Engineer: The target is a bacterial PLD phosphodiesterase domain-containing protein, with this sequence: MQLISSNKKLARTLSRLIESHAEAKFAVAWASSGNSVFDLIQEHTSRITRAIIGTHFYQTHPDVIDAFQGKENARFVLQPSGVFHPKLYLFTSEDRWEALIGSANLTSGALSTNSEAMLLIGGAGDDSTSVRNEVVSLIDRY

The starting minibinder is: SELEREIAKLPEDARILVAFFLAMEEIFGKGSTSFTAKGLIKEVANMNEKELSKVIKKIVSEL

Predicted starting complex, target first:
């Protein structure tokens, strides 16, 4: 378990997670283009098996919508009576998994200027009693 | 401070979880969750990994 509170370290960690795992799932309140993490996501979209992305307040960039439009694995969420708040990322391989949870949306602001705090957690690929199951449950709830 | 001394007594994963909670409070303000720092430290002191996972889920769901 590791605390990540630096924008530079957050961007490097997300880039490593995207590049080093066979499968990615995430739920975020907003996402934007124009950053290296989004570029890696576009490069590796076949690895993304579930993406839940909020569209409240029009903060999700149209390029993000275009990148996932028409894909069964993506949902764009608008909540009529509140703000969709999740910031959950799960990366899995045959033998291990890593989760990133906390304050950071998939935006250029989170990767550069915002004050963010994220928790990086990992385990073995067959760990059924861990934070992995709680993160999957939260993502699937949306 | 007294809080820092109490945190230093925790197992490593519990310390990291409390540090994460404190960082989240600084970003979103006190009262943004149902937890307090002192209450959380007391709860997590004797928790196993499964119990800590449920606390993490609850903190995240309240953001």
């Amino acid at each position: 378990m590791q605390l990540i509170s630096s924008n530079k370290k957050l961007a490097r960690t997300l880039s490593r997670l995207i590049e080093s795992h066979a499968e990615a799932k995430f739920a975020v309140a907003w996402a934007s283009s124009g950053n290296s993490v989004f570029d890696l996501i576009q490069e590796h979209t076949s690895r993304i098996t579930r993406a839940i992305i909020g569209t409240h307040f029009y903060q999700t960039h149209p390029d993000v919508i275009d990148a996932f439009q028409g894909k069964e694995n993506a949902r764009f969420v608008l909540q009529p009576s509140g703000v969709f708040h999740p910031k959950l990322y799960l990366f899995t391989s045959e033998d291990r998994w890593e989760a990133l949870i906390g304050s950071a949306n998939l935006t250029s602001g989170a990767l550069s200027t915002n004050s963010e705090a994220m928790l990086l957690i990992g385990g073995a690929g067959d760990d059924s009693t861990s934070v992995r199951n709680e993160v999957v449950s939260l993502i699937d709830r949306y | 401070s007294e809080l820092e001394r109490e945190i230093a007594k925790l197992p490593e994963d519990a310390r990291i979880l409390v540090a994460f909670f404190l960082a989240m409070e600084e970003i979103f303000g006190k009262g943004s969750t149902s937890f307090t720092a002192k209450g959380l430290i007391k709860e997590v002191a004797n928790m196993n990994e499964k119990e800590l996972s449920k606390v993490i889920k609850k903190i995240v769901s309240e953001l």

Analyst: Nothing here is measured; all structures and effects on binding are a model's predictions.

Engineer: Suppose the binder has S to K at position 53. Would it bind more poorly?

Analyst: Yes, it is predicted to. Binder S53, in helix 4, rests against target V131, and with lysine the model cannot place the binder reliably. A long, charged side chain may fit badly beside that valine.

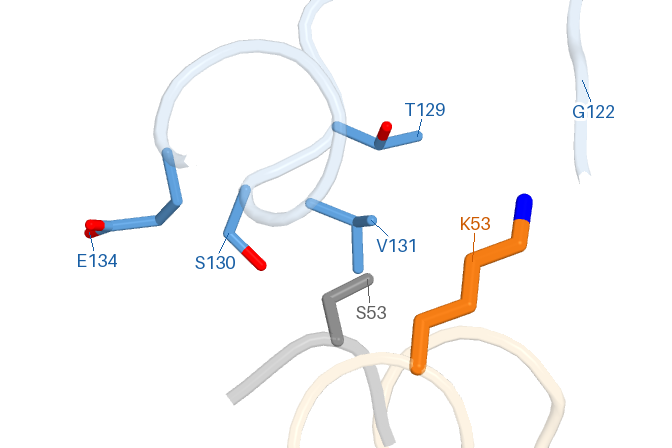
S to K at position 53, with the old side chain gray, the new one orange and target residues, including S130, V131 and E134, blue. In every panel, a dashed line is a polar contact in that particular model; only those that persist from model to model count as bonds in the text.

Engineer: Might I to F at position 16, S to K at position 53 and V to M at position 60 together weaken binding?

Analyst: Yes, poorer binding is expected. Binder I16 originally meets target M1 and Q2, while binder V60 meets target I101. The variant has no dependable pose. Since K53 is unfavorable alone, the other replacements cannot be judged.

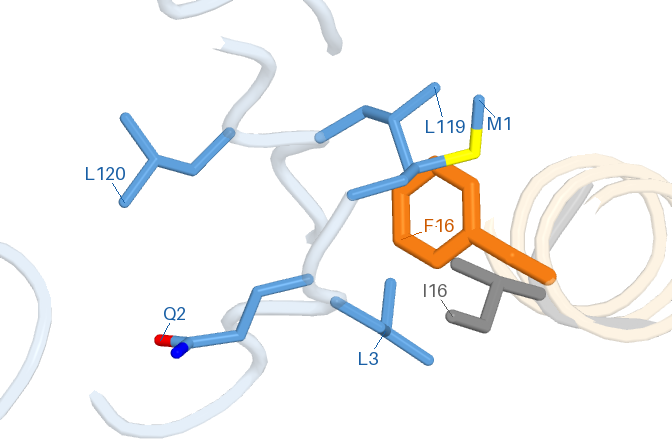
I to F at position 16, overlaid on the earlier pose near target M1, Q2, L3 and L119.

Engineer: Would L to E at position 17 make the binder better?

Analyst: Probably not; it looks worse in the prediction. Binder L17, in helix 2, only grazes target M1, yet glutamate leaves the docking uncertain. So faint a contact explains little; perhaps leucine supports the binder's own fold.

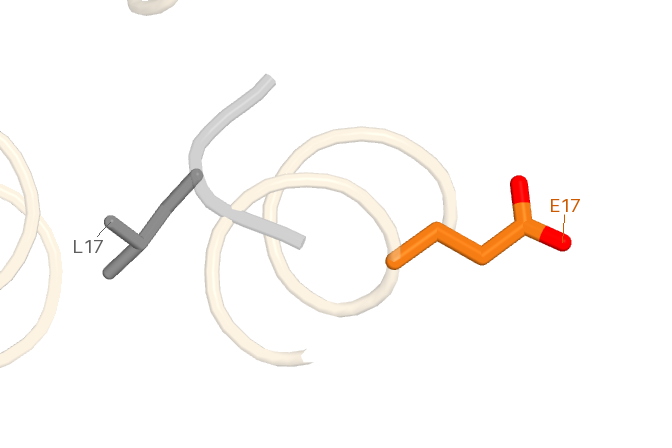
L to E at position 17, overlaid on the earlier pose, with no target residue near enough to draw.

Engineer: True or false: a variant with I to T at position 16 would outperform the starting design.

Analyst: True, it is predicted to bind better. Threonine keeps the contacts from helix 2 to target M1 and Q2 and adds target L3. A smaller, more polar side chain may settle more easily against this end of the target chain. T16 is carried forward.

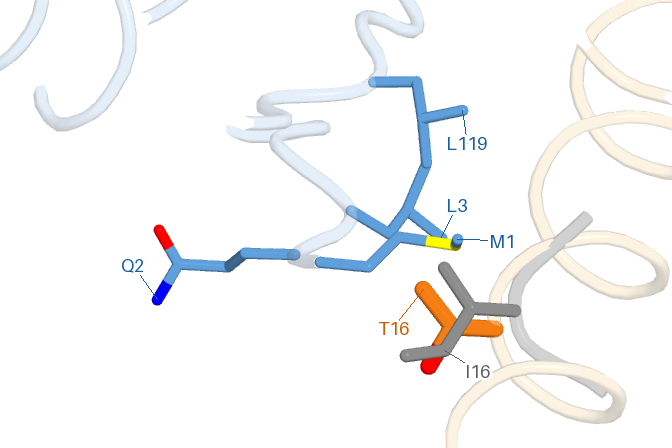
I to T at position 16, beside target M1, Q2, L3 and L119.

Engineer: For F to V at position 20, which way does binding move?

Analyst: Sharply downward, by prediction. Binder F20 reaches from helix 2 to target L3, G102, A117, M118 and L119. Valine yields no convincing complex, probably because it is too short to fill this largely hydrophobic patch.

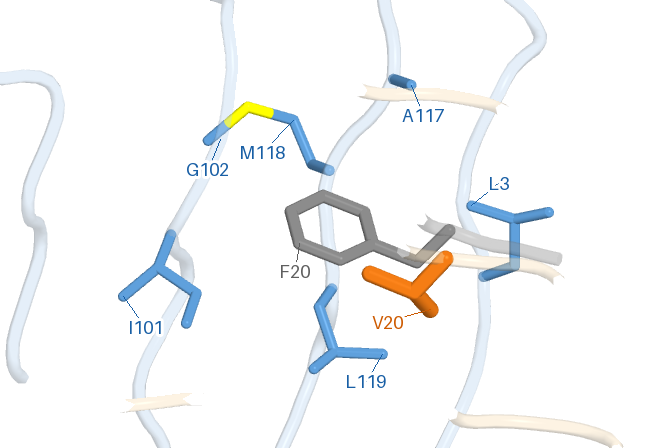
F to V at position 20, overlaid on the earlier pose near target L3, G102, M118 and L119.

Engineer: Suppose we have K to R at position 57. Would binding suffer?

Analyst: No, it should be about as good as before. Binder K57, in helix 4, lies against target E134. Arginine adds a salt bridge to it, a hydrogen bond to target S137 and packing against target L138, without a computed advantage. Lysine stays.

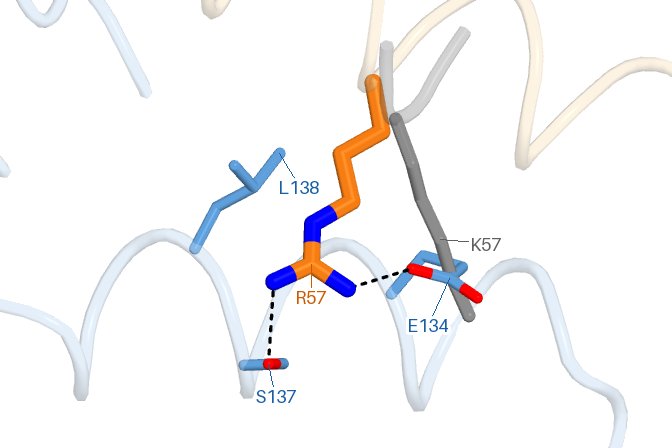
K to R at position 57, with the old binder overlaid on the new pose near target E134, S137 and L138.

Engineer: Might a variant with F to W at position 20 and K to L at position 57 bind more poorly?

Analyst: No; it is expected to bind far better. Binder W20 keeps the phenylalanine's contacts and hydrogen-bonds to the backbone of target A117. Binder L57 reaches beyond target E134 to V135 and L138, plausible partners for a hydrophobic side chain. Binder V60 also gains target L88, and binder S61 gains a backbone hydrogen bond with target R141. Neither replacement can take sole credit, and both are kept.

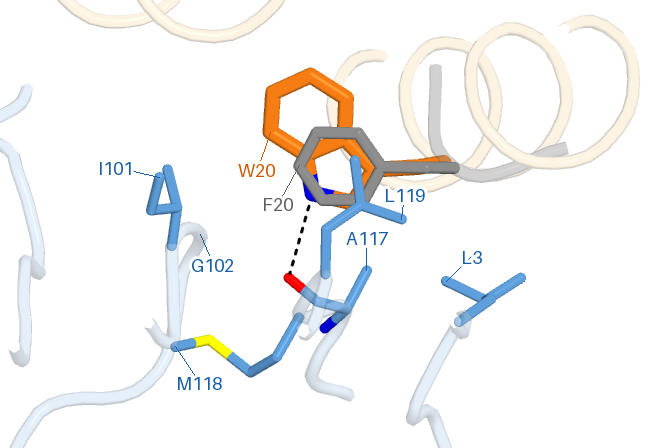
F to W at position 20, among target L3, G102, A117, M118 and L119.

Engineer: Would L to Y at position 17 improve the binder?

Analyst: Probably not; predicted binding is far worse. Binder L17 merely brushes target M1, and tyrosine gives no trustworthy placement. As with glutamate, the cause may lie in the binder's internal packing.

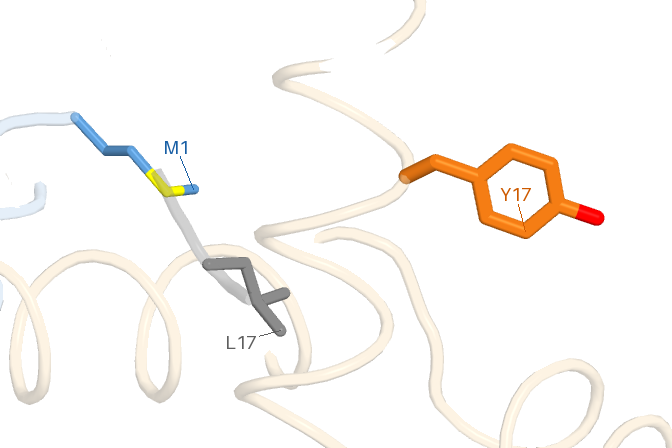
L to Y at position 17, overlaid on the earlier pose near target M1.

Engineer: True or false: D to A at position 13 would beat the best design so far.

Analyst: False, the two tie in the model. Binder D13, in helix 2, leans on target M1, which alanine hardly reaches. That contact appears dispensable, though D13 stays.

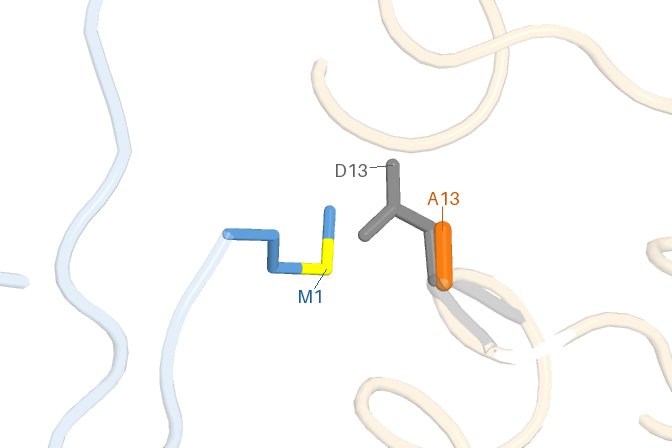
D to A at position 13, beside target M1.

Engineer: Which direction does binding take with W to L at position 20, F to Q at position 28 and E to L at position 49?

Analyst: Steeply downward in the prediction, with no reliable pose. The binder gives up W20's broad packing and hydrogen bond, F28's ring against target S103, and E49's glancing contact with target G122. Losing the ring at position 20 is a likely contributor, given the valine result, but it is not isolated here.

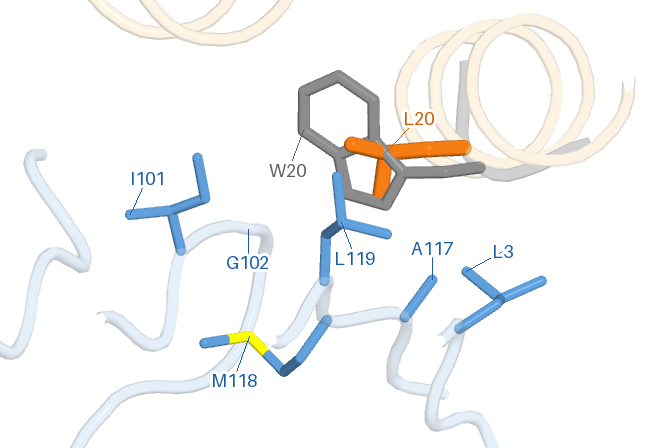
W to L at position 20, among target L3, G102, A117, M118 and L119.

Engineer: Suppose we combine W to F at position 20, I to K at position 27 and I to G at position 56. Is that a poorer binder?

Analyst: No, it is predicted to be a better one. Binder F20 loses the hydrogen bond to target A117 but still covers the hydrophobic patch, now including target I101. Where binder I27 simply touched target S103, S115 and E116, lysine keeps S103, hydrogen-bonds to the S115 backbone and forms a salt bridge with E116. That seems a better match for a polar, acidic loop surface.

Binder G56 surrenders most of isoleucine's packing against target M1, I101 and L119. Elsewhere, binder M24, S53 and K54 gain target A117, I121 and E134 respectively, while binder L57, V60 and S61 lose target E134, L88 and R141. The individual effects cannot be separated, and all three replacements go forward.

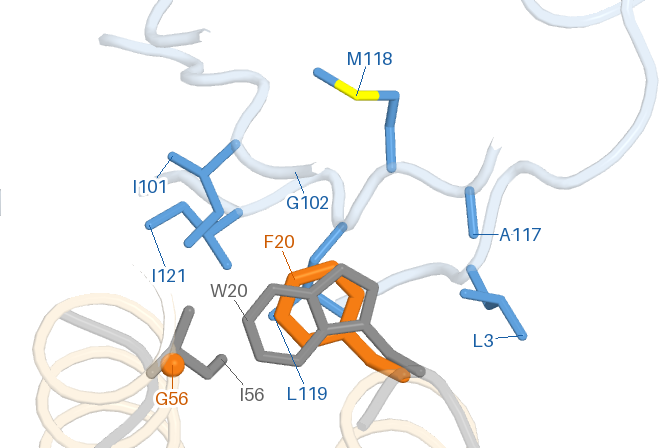
W to F at position 20 and I to G at position 56, near target L3, I101, A117, L119 and I121.

Engineer: Might K to E at position 27, K to E at position 50 and K to R at position 54 reduce binding?

Analyst: Yes, weaker binding is expected. Binder E27 hydrogen-bonds to target S103 but puts a negative charge beside target E116, where the salt bridge was. In helix 4, binder E50 keeps target V131 and adds a hydrogen bond to S130, while binder R54 keeps its bonds to target S130 and E134 but loses V131. Repulsion at position 27 is a plausible, unproven cause.

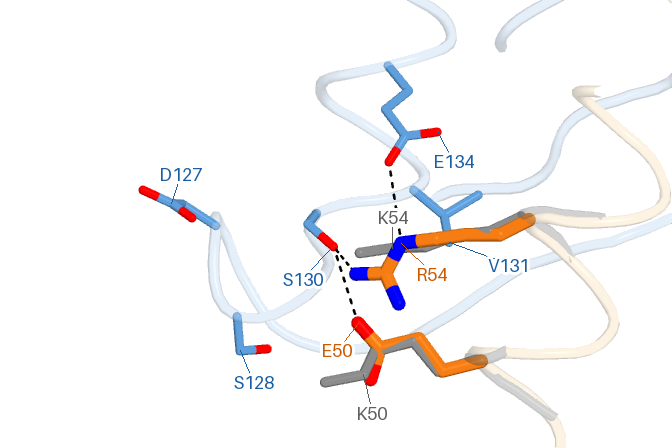
K to R at position 54 and K to E at position 50, near target S130, V131 and E134.

Engineer: Would F to Y at position 28 help?

Analyst: Probably not; modelled binding is far worse. Either ring in helix 2 touches target S103, but with tyrosine, binder M24 loses its own contact with that serine. The hydroxyl may disturb the local fit, though the contacts hardly explain so large a drop.

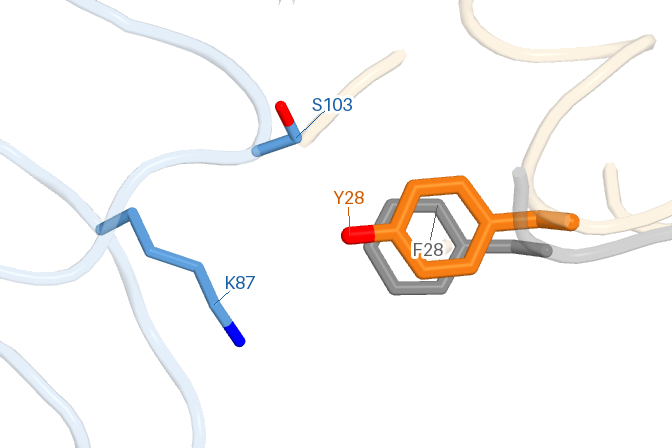
F to Y at position 28, near target K87 and S103.

Engineer: True or false: A to L at position 19 with K to R at position 27 would outperform the best design so far.

Analyst: False, a tie is predicted. Binder position 19 only skims target L3 either way, and arginine reproduces lysine's contacts with target S103, S115 and E116. Either positive side chain seems to serve. Neither replacement is kept.

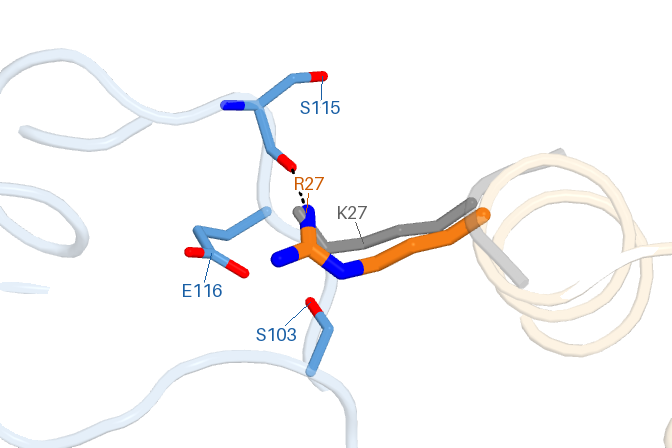
K to R at position 27, beside target S103, S115 and E116.

Engineer: For E to M at position 49 with L to E at position 52, how does binding change?

Analyst: Predicted binding falls a long way, and the binder's placement becomes unclear. Beforehand, binder E49 hydrogen-bonds to the backbone of target M1, which binder L52 scarcely reaches. Putting a charge in place of that leucine might unsettle helix 4, but either replacement could contribute.

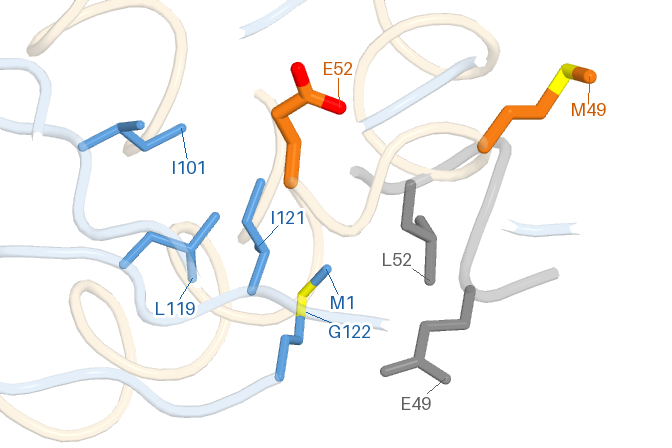
E to M at position 49 and L to E at position 52, overlaid on the earlier pose near target M1, I121 and G122.

Engineer: Suppose the only replacement is E to Q at position 49. Would the binder be poorer?

Analyst: No, it is computed to be about as good. Glutamine loses the hydrogen bond and just grazes target M1 and G122. That bond therefore seems an unlikely explanation for the previous variant's drop. E49 stays.

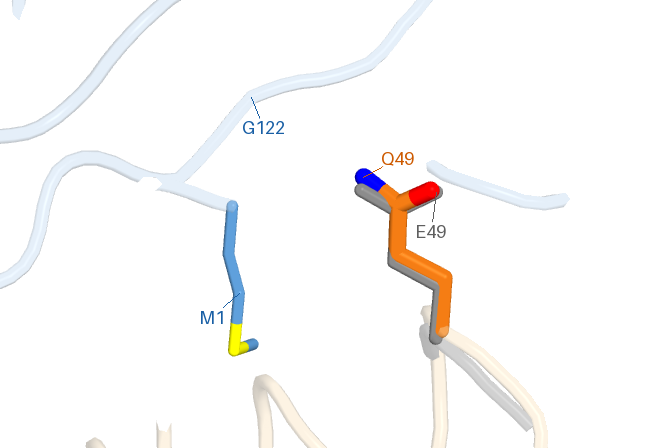
E to Q at position 49, near target M1 and G122.

Engineer: Might S to F at position 53 with V to Q at position 60 bind more poorly?

Analyst: Yes, far poorer binding is expected. Binder F53 keeps target I121 and V131 and adds W97 and V135. Binder Q60 keeps target I101 and adds packing and a backbone hydrogen bond at G102. However, binder L57 loses target I121 and L138, so the larger side chains may be propping helix 4 away from its seat.

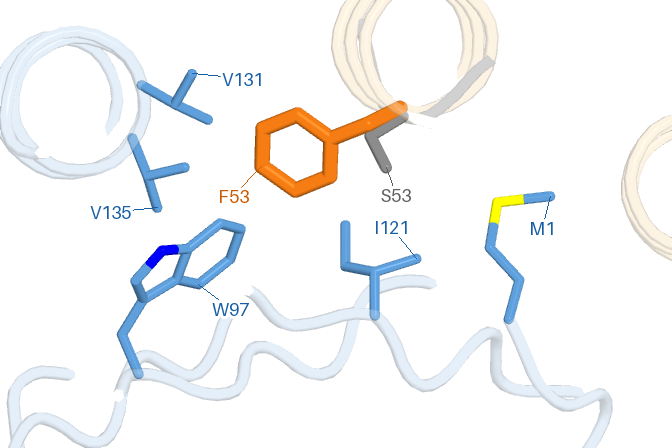
S to F at position 53, among target W97, I121, V131 and V135.

Engineer: Would M to Q at position 24 with K to Y at position 27 make a better binder?

Analyst: Probably not; the prediction is far worse, with no settled pose. Binder M24 lies across target G102, S103 and A117, where polar glutamine may pack less well, and tyrosine cannot reproduce binder K27's salt bridge to target E116. Either loss could matter.

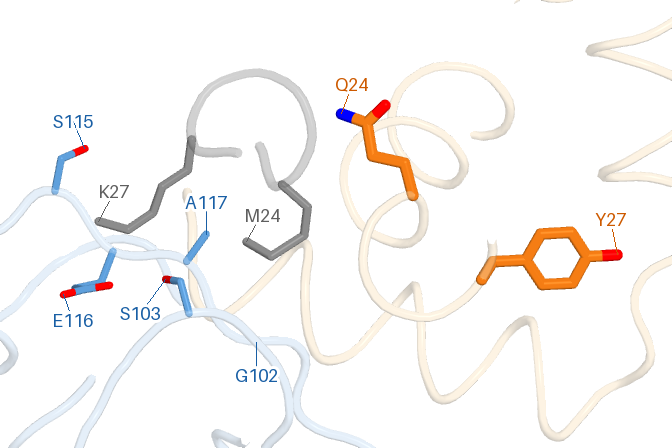
M to Q at position 24 and K to Y at position 27, overlaid on the earlier pose near target G102, S103, E116 and A117.

Engineer: True or false: S to E at position 53 would surpass the best design so far.

Analyst: False, it is predicted to underperform. Glutamate keeps target I121 and V131 and hydrogen-bonds to the backbone of target G122. But binder K54 loses its packing and salt bridge with target E134, and binder L57 loses target I121. Together with the lysine and phenylalanine variants, this suggests that position 53 has little room.

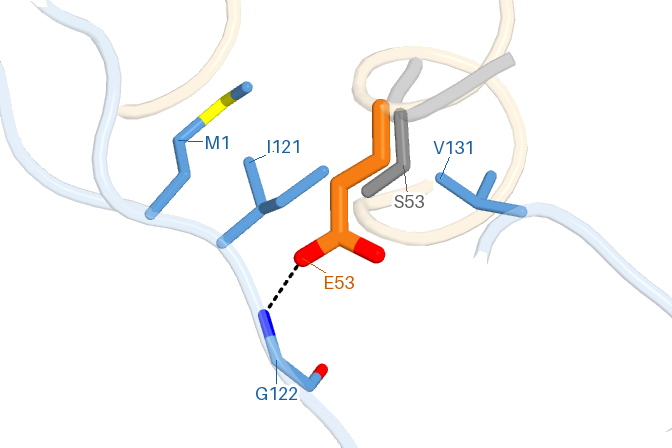
S to E at position 53, near target M1, I121, G122 and V131.

Engineer: Which design comes out best overall?

Analyst: The one with I to T at position 16, I to K at position 27, I to G at position 56 and K to L at position 57. It is predicted to bind far better than the start, with a confidently modelled interface. Its sequence is: SELEREIAKLPEDARTLVAFFLAMEEKFGKGSTSFTAKGLIKEVANMNEKELSKVGLKIVSEL

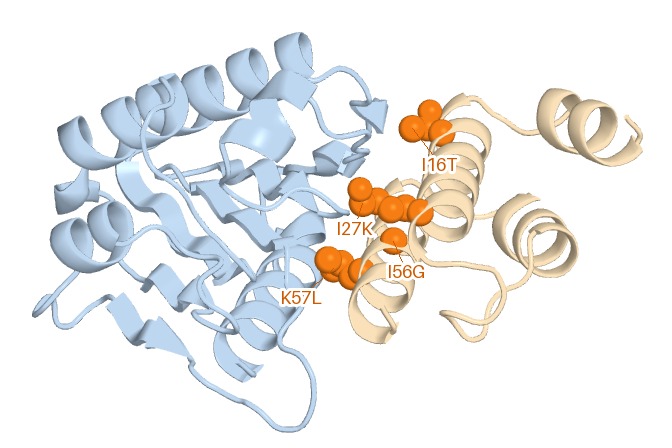
The whole final complex, with the target pale blue, the binder pale orange and side chains that differ from the start as orange spheres.

Engineer: What does this target want from a binder?

Analyst: On binder helix 2, the predictions favor an aromatic ring at position 20 against target L3, I101, M118 and L119, threonine at 16 beside the target's first residues, and a positive side chain at 27 facing target E116. They also favor keeping binder M24 and F28 against target S103. On helix 4, the favored combination is a small serine at 53, a lysine at 54 paired with target E134, leucine at 57 against target I101, I121, V135 and L138, and valine at 60 against target I101. Several of these preferences rest on combined replacements.

The predictions argue against losing the ring at binder position 20, or placing an acid at 27, tyrosine at 28 or a large side chain at 53. They also favor leaving binder L17, and probably L52, alone, although both barely reach the target. An added contact is no guarantee of better predicted binding, particularly when neighboring residues lose theirs.